# Substitutions in a minibinder against an Escherichia cytoplasmic protein

The target is a cytoplasmic protein from Escherichia, or possibly one domain of it.

Target sequence: MFKDKTLAADISALMLNIGSQLDASVLYVQQACDESELNIYRSAVGEIMGRMLIDIMNPIYKQHPELKPKELN

Starting minibinder sequence: DEQREFGIKSMEELVEYVKEKAKEDPELKDIAEDAQSFLDSLKDPESAPKSPEAQALARIIIGAADGFGQDGFPEEKVAAALEVLKN

Here is the predicted structure of the unmutated complex.
Amino acid sequence: MFKDKTLAADISALMLNIGSQLDASVLYVQQACDESELNIYRSAVGEIMGRMLIDIMNPIYKQHPELKPKELN
Amino acid sequence: DEQREFGIKSMEELVEYVKEKAKEDPELKDIAEDAQSFLDSLKDPESAPKSPEAQALARIIIGAADGFGQDGFPEEKVAAALEVLKN
Repeated sequence: MFKDKTLAADISALMLNIGSQLDASVLYVQQACDESELNIYRSAVGEIMGRMLIDIMNPIYKQHPELKPKELN
Repeated sequence: DEQREFGIKSMEELVEYVKEKAKEDPELKDIAEDAQSFLDSLKDPESAPKSPEAQALARIIIGAADGFGQDGFPEEKVAAALEVLKN
């Protein structure tokens, strides 16, 4: 997805930032709610993260492998 | 040590959990593959993600693996898997 590398890099960075904010929101809910509400919210956030990964991030990384954050460093 | 071993074992369980779900939902296969690749990198201390970007991707993969399970994977084990990223 995205032939232009600069655009692909910007959207990848956006997805990573959104994911970090979603993860922080789960932590906030964990501290503010009981386990029942947390589990519902956590599951919903996880589905959102999964859509981001499948439909946006992995297509970008297939086109531009060098943009994928290296798990190795 | 014991915390890292618990986190890696928790990640192994999460990977198997999502792989089982992927038998019923082909979209989960991509998530299972990403989760497995991340687990493999954790088992080699020199391969662990150290950059903020790599850690952010790992958190997305773990969150996705947890959320698409629909039945909820134990919260304590998800937290343990995420804790490995702080090393």

All structures and binding outcomes here are computational predictions, and none has been measured.

## Binder helices 2 to 4

Glutamine in place of Asp34, in binder helix 2, is predicted to strengthen binding over the starting design. The aspartate lies against target Leu53 and hydrogen-bonds to target Asn58, whereas the glutamine has no lasting partner, so these contacts do not explain the gain. This variant becomes the reference, the design on which further substitutions are made and judged.

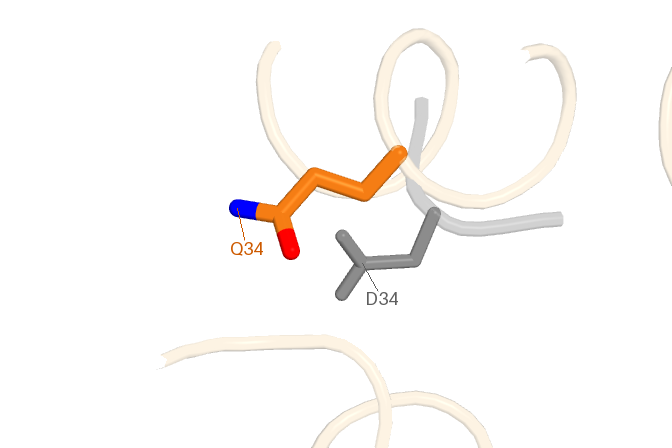
Glutamine (orange) in place of Asp34 (gray), with the old binder overlaid on the new pose; target residues, blue in close-ups, are too distant to be drawn. These views use one predicted model apiece and draw its polar contacts as dashes; the description keeps to bonds found in a majority of the models.

With valine in place of Asp66 and tyrosine in place of Phe68, both in helix 3, the design ranks higher. Position 66 trades a salt bridge with target Arg42 for packing against it, plausibly using the arginine's hydrocarbon stretch. Binder Phe68 grazes target Gly50, and the tyrosine also brushes target Glu47, Arg51 and Ile54. This comparison cannot separate the two substitutions, and both are carried forward.

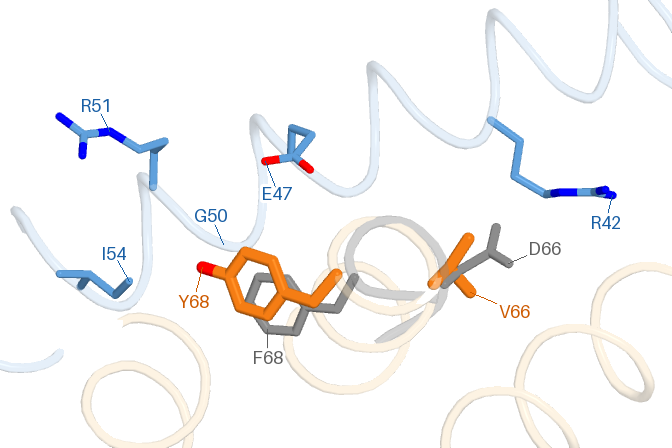
Valine in place of Asp66 and tyrosine in place of Phe68, with target Arg42, Glu47, Gly50, Arg51 and Ile54.

Methionine in place of Ser41 in helix 2, together with isoleucine in place of Ala79 in helix 4, is predicted to strengthen binding. The methionine reaches target Leu72, where the serine has no steady contact, and binder Pro49 settles against target Glu71. Position 79 engages the target in neither form. Added nonpolar packing is a plausible cause, though the isoleucine could help indirectly. Both substitutions join the reference.

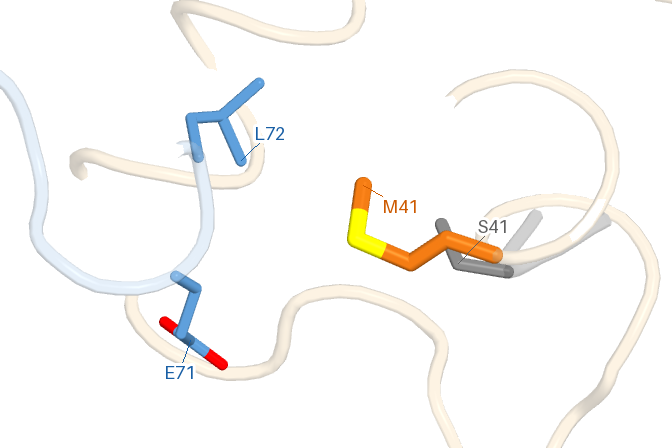
Methionine in place of Ser41, with target Glu71 and Leu72.

## Contacts along the target helices

Glutamate in place of Phe6, in binder helix 1, ranks lower and is not kept. A salt bridge to target Arg42 replaces the ring's packing on that residue. Some contacts form elsewhere, but binder Gln3 loses its hold on target Val26 and its hydrogen bond to Arg42. Charge pairing seems a poor substitute for packing here.

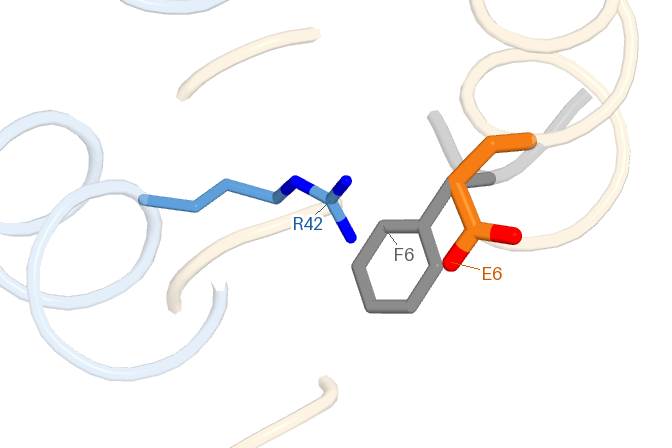
Glutamate in place of Phe6, beside target Arg42.

Histidine in place of Arg59, in helix 3, leaves predicted binding about the same. Both side chains rest against target Asp23, and the histidine's hydrogen bond apparently makes up for the arginine's salt bridge. The reference keeps arginine.

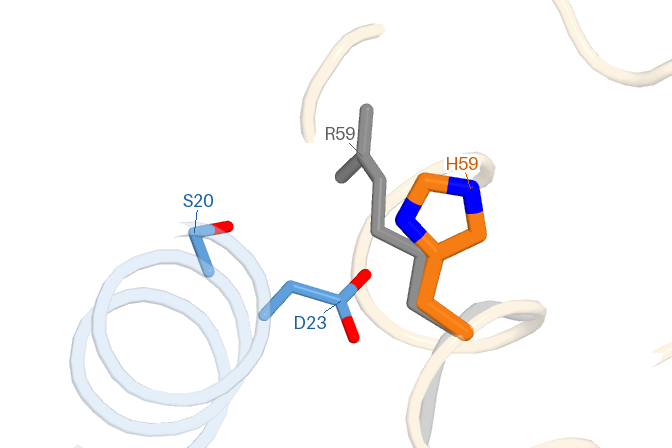
Histidine in place of Arg59, with target Ser20 and Asp23.

Isoleucine in place of Lys77, in helix 4, is predicted to weaken binding greatly. The lysine lies against target Ile54, a contact that the shorter, branched isoleucine does not maintain. In binder helix 1, Glu2 and Gln3 also lose their hydrogen bonds to target Gln30, so the cost may not be purely local. The lysine stays.

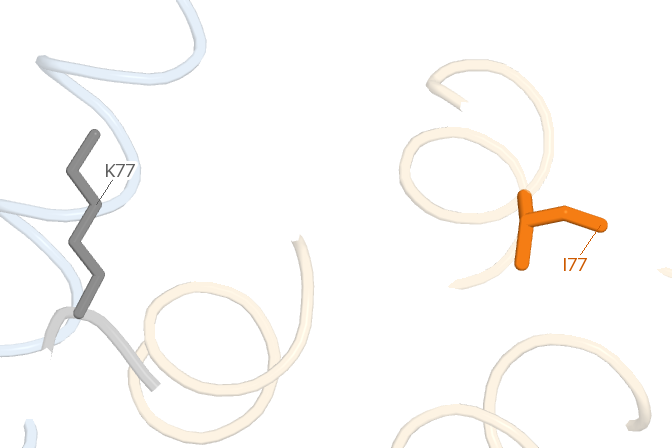
Isoleucine in place of Lys77, with the old binder overlaid on the new pose and no target residue near enough to draw.

A variant with isoleucine in place of Gln70, in helix 3, ranks far lower and is discarded. The glutamine's contact with target Ser43 disappears and the binder shifts. Its Glu27 and Ile31 meet target Arg51 and Ile54, respectively, while helix 1 loses contacts with target Val26 and Gln30. Binder Glu27 also approaches the like-charged target Asp55, which may add to the penalty.

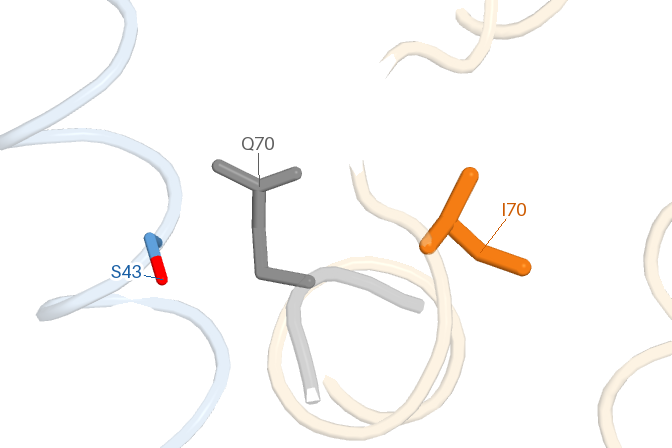
Isoleucine in place of Gln70, with target Ser43.

## The target's C-terminal loop

Combining tryptophan in place of Leu57 in helix 3 with leucine in place of Glu83 in helix 4 is predicted to weaken binding sharply. Binder Leu57 sits against target Lys68, Pro69 and Leu72. The tryptophan keeps the first two and adds target Leu16 and Tyr61, but binder Pro49 and Ser51 lose contacts with target Glu71. Position 83 only skims target Asn58 either way. The large ring may disturb the fit against the loop, although its effect is not isolated. Neither substitution is kept.

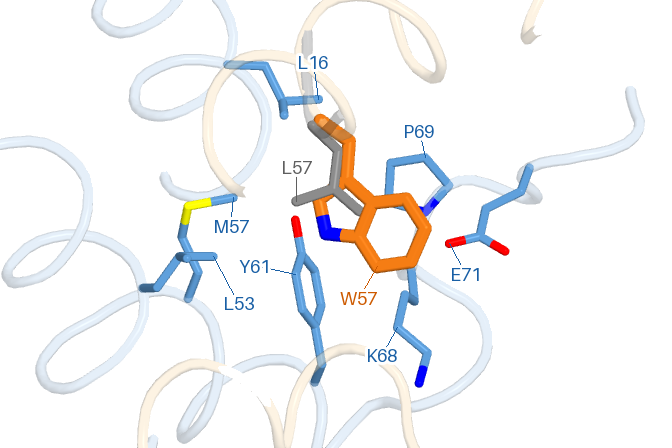
Tryptophan in place of Leu57, among target residues including Leu16, Tyr61, Lys68 and Pro69.

Alanine in place of Leu57 ranks level with the reference, which stays unchanged. Of the leucine's partners, the alanine retains only target Leu72. Other contacts rearrange: binder Ile61 takes over from Phe38 against Leu72, and binder Arg59 swaps its salt bridge to target Asp23 for a hydrogen bond to target Ser20. Such adjustments may compensate for the smaller side chain.

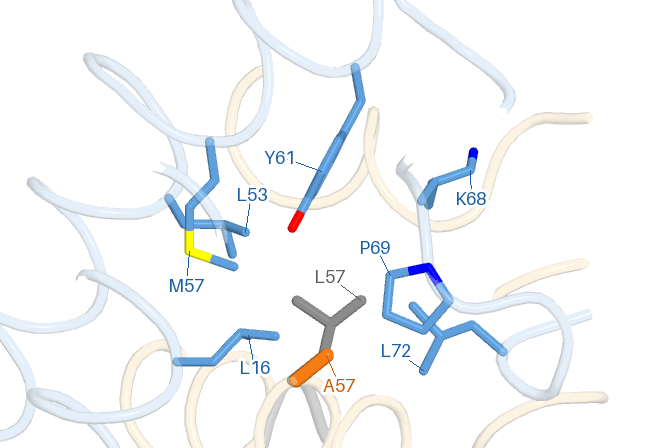
Alanine in place of Leu57, among target residues including Lys68, Pro69 and Leu72.

## From target Arg42 to Leu72

Glutamate in place of Phe6, now paired with threonine in place of Gly67 in helix 3, ranks far lower and is dropped. The glutamate again forms a salt bridge with target Arg42. Where the glycine makes only glancing contact, the threonine presses on target Gly46 and Glu47 and hydrogen-bonds to the target backbone at Ser43 and Glu47. Binder helix 1 loses its hydrogen bonds to target Gln30. The pair fares worse than the glutamate alone, suggesting that position 67 has little room for a side chain.

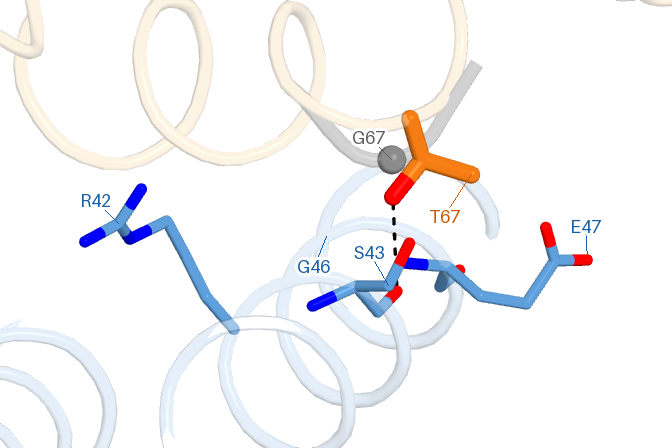
Threonine in place of Gly67, with target Arg42, Ser43, Gly46 and Glu47.

Predicted binding weakens greatly with valine in place of Met41 in helix 2 and methionine in place of Val84 in helix 4. The shorter residue at 41 no longer reaches target Leu72. At 84, methionine preserves the contacts with target Leu53, Tyr61 and Lys68 and adds Asn58, while binder helix 1 changes partners. Lost reach at 41 may contribute, but either substitution could be responsible, and neither is retained.

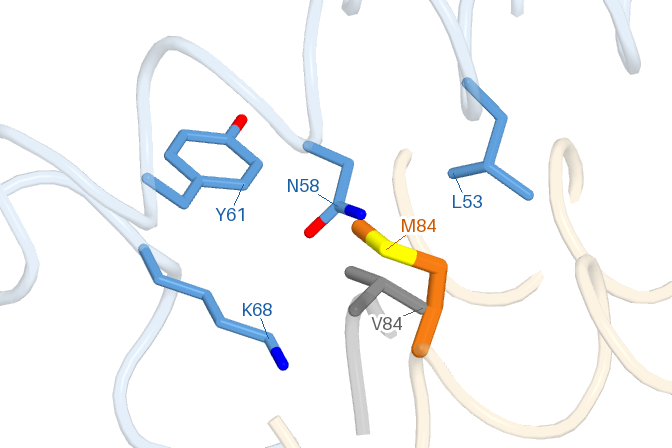
Methionine in place of Val84, with target Leu53, Asn58, Tyr61 and Lys68.

Aspartate in place of Val66, a return to the starting residue, is predicted to weaken binding. The salt bridge with target Arg42 returns and binder Phe6 gains contacts with target Val26 and Gln30, but binder Gln3 stops packing against both. This single reversal supports a contribution from the valine itself, which stays. As at position 6, nonpolar packing appears to suit Arg42 better than an acidic partner does.

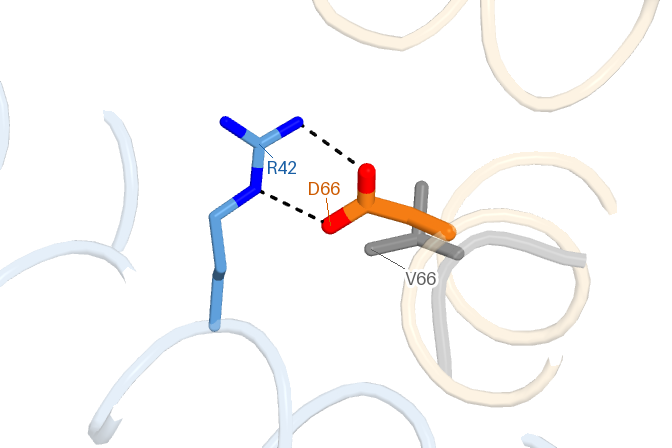
Aspartate in place of Val66, beside target Arg42.

Isoleucine in place of Phe38 in helix 2, with valine in place of Lys77 in helix 4, makes little difference to the ranking. Position 38 still touches target Leu72, while position 77 loses target Ile54. The binder shifts, giving up helix 1 contacts as its helix 2 meets target Arg51, Leu53 and Ile54. These gains may offset the losses, so Lys77 does not seem essential in every setting. The reference stands.

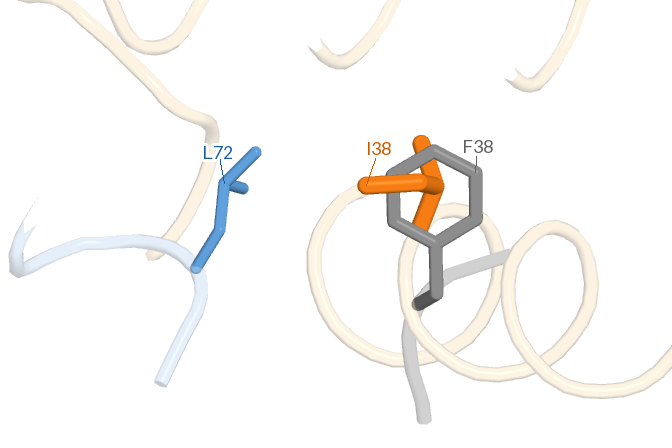
Isoleucine in place of Phe38, beside target Leu72.

With alanine in place of Gly63 and isoleucine in place of Tyr68, both in helix 3, predicted binding is essentially unchanged. The added methyl group firms up a light contact with target Met49, whereas the isoleucine loses the tyrosine's packing on target Glu47 and Gly50. Binder Lys77 turns from target Ile54 to a salt bridge with Glu47. The two effects may be small or may cancel, and neither substitution is adopted.

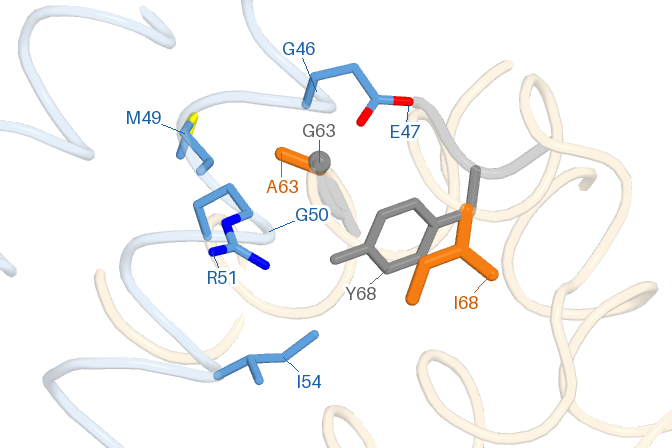
Alanine in place of Gly63 and isoleucine in place of Tyr68, with target residues including Gly46, Glu47, Met49 and Gly50.

## Around target Glu71, Ile54 and Leu16

Proline in place of Ala54, early in helix 3, ranks far lower. It keeps the alanine's contact with target Glu71 and adds target Pro69, but the binder moves and its helix 1 loses contacts with target Val26 and Gln30. Proline's constrained backbone may alter how helix 3 meets the target loop. The alanine remains.

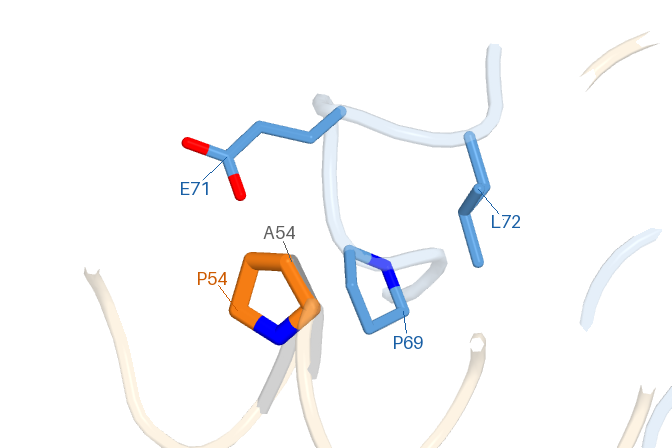
Proline in place of Ala54, with target Pro69, Glu71 and Leu72.

Lysine in place of Ala81, in helix 4, is predicted to weaken binding by a wide margin. The alanine fits against target Ile54 and makes a backbone hydrogen bond with target Asn58. The lysine does neither, and the binder again moves at the expense of helix 1 contacts. A long, charged side chain probably cannot fit this close, nonpolar site, and it is not kept.

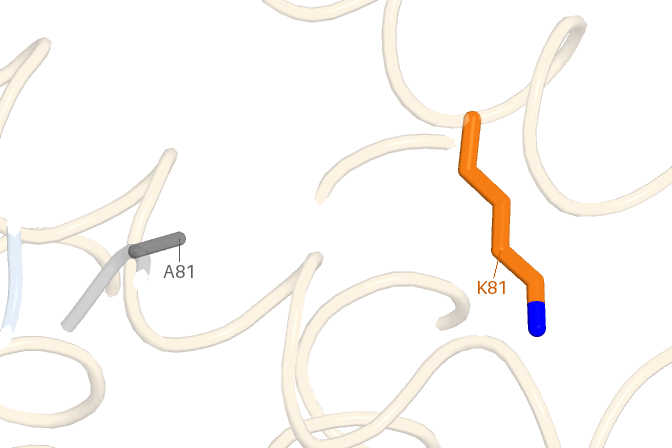
Lysine in place of Ala81, with the old binder overlaid on the new pose and no target residue near enough to draw.

The variant carrying glutamine in place of Phe6 in helix 1 and tryptophan in place of Ile61 in helix 3 ranks far lower and is set aside. Position 6 loses its packing on target Arg42, and binder Gln3 loses hydrogen bonds to target Gln30 and Arg42. Despite its size, the tryptophan does not keep even the isoleucine's light contact with target Leu53 and Leu72. The result fits a preference for Phe6, though the tryptophan may share the cost.

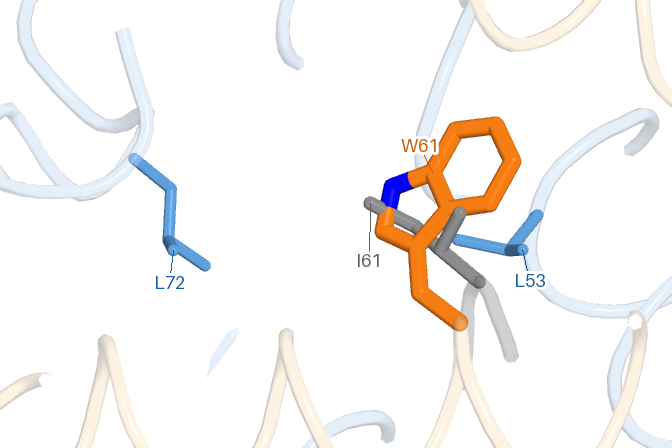
Tryptophan in place of Ile61, with target Leu53 and Leu72.

Phenylalanine in place of Ala56, in helix 3, ranks about even with the reference and is not carried forward. The ring keeps the contact with target Leu16 and extends to target Ser20, while binder Leu57 loses touch with target Lys68. There appears to be room for bulk here, but no clear benefit.

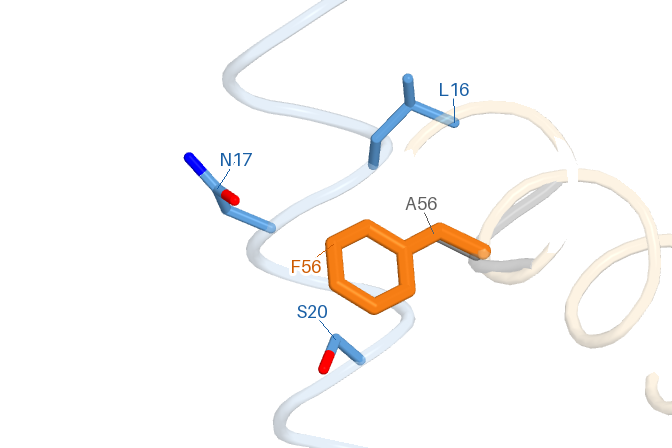
Phenylalanine in place of Ala56, with target Leu16, Asn17 and Ser20.

## The interface as a whole

The best design overall is the third variant, which ranks far higher than the start and has a confidently predicted interface. It carries glutamine in place of Asp34, methionine in place of Ser41, valine in place of Asp66, tyrosine in place of Phe68 and isoleucine in place of Ala79.

Final sequence: DEQREFGIKSMEELVEYVKEKAKEDPELKDIAEQAQSFLDMLKDPESAPKSPEAQALARIIIGAAVGYGQDGFPEEKVIAALEVLKN

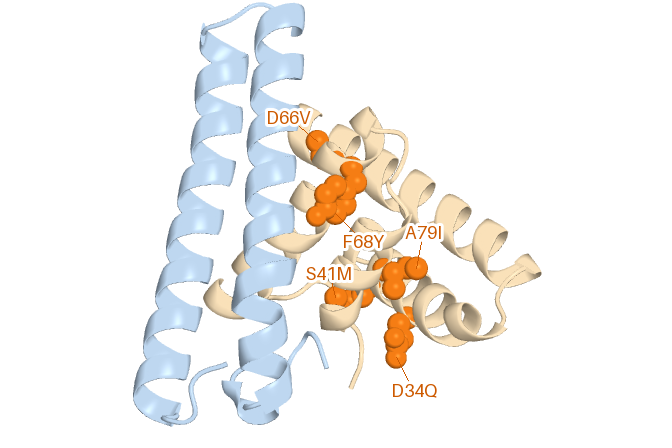
The final complex, with the target in pale blue, the binder in pale orange and the side chains that differ from the start as orange spheres.

The predictions favor a largely nonpolar center flanked by polar contacts. Binder Ile60, never varied, lies against target Leu16, Gly19, Met49, Leu53 and Met57. Binder Ala80, Ala81 and Val84 cover target Ile54, Leu53 and Tyr61, while Phe38, Met41 and Leu57 of the binder gather around target Leu72. At target Arg42, the binder's Phe6 and Val66 are favored over acidic residues. On the flanks, binder Glu2 and Gln3 hydrogen-bond to target Gln30, binder Ser51 does so to target Glu71, and either arginine or histidine at position 59 suits target Asp23.

Within the binder, the predictions also favor glutamine at 34 and 70 and small residues at 54, 67 and 81, with some latitude at 56 and for a smaller residue at 57. They disfavor proline at 54, lysine at 81 and isoleucine at 70 or 77, and, with less certainty, tryptophan at 57 or 61. Most variants with weaker predicted binding lose helix 1 contacts, so a new local contact is best weighed against what it displaces elsewhere.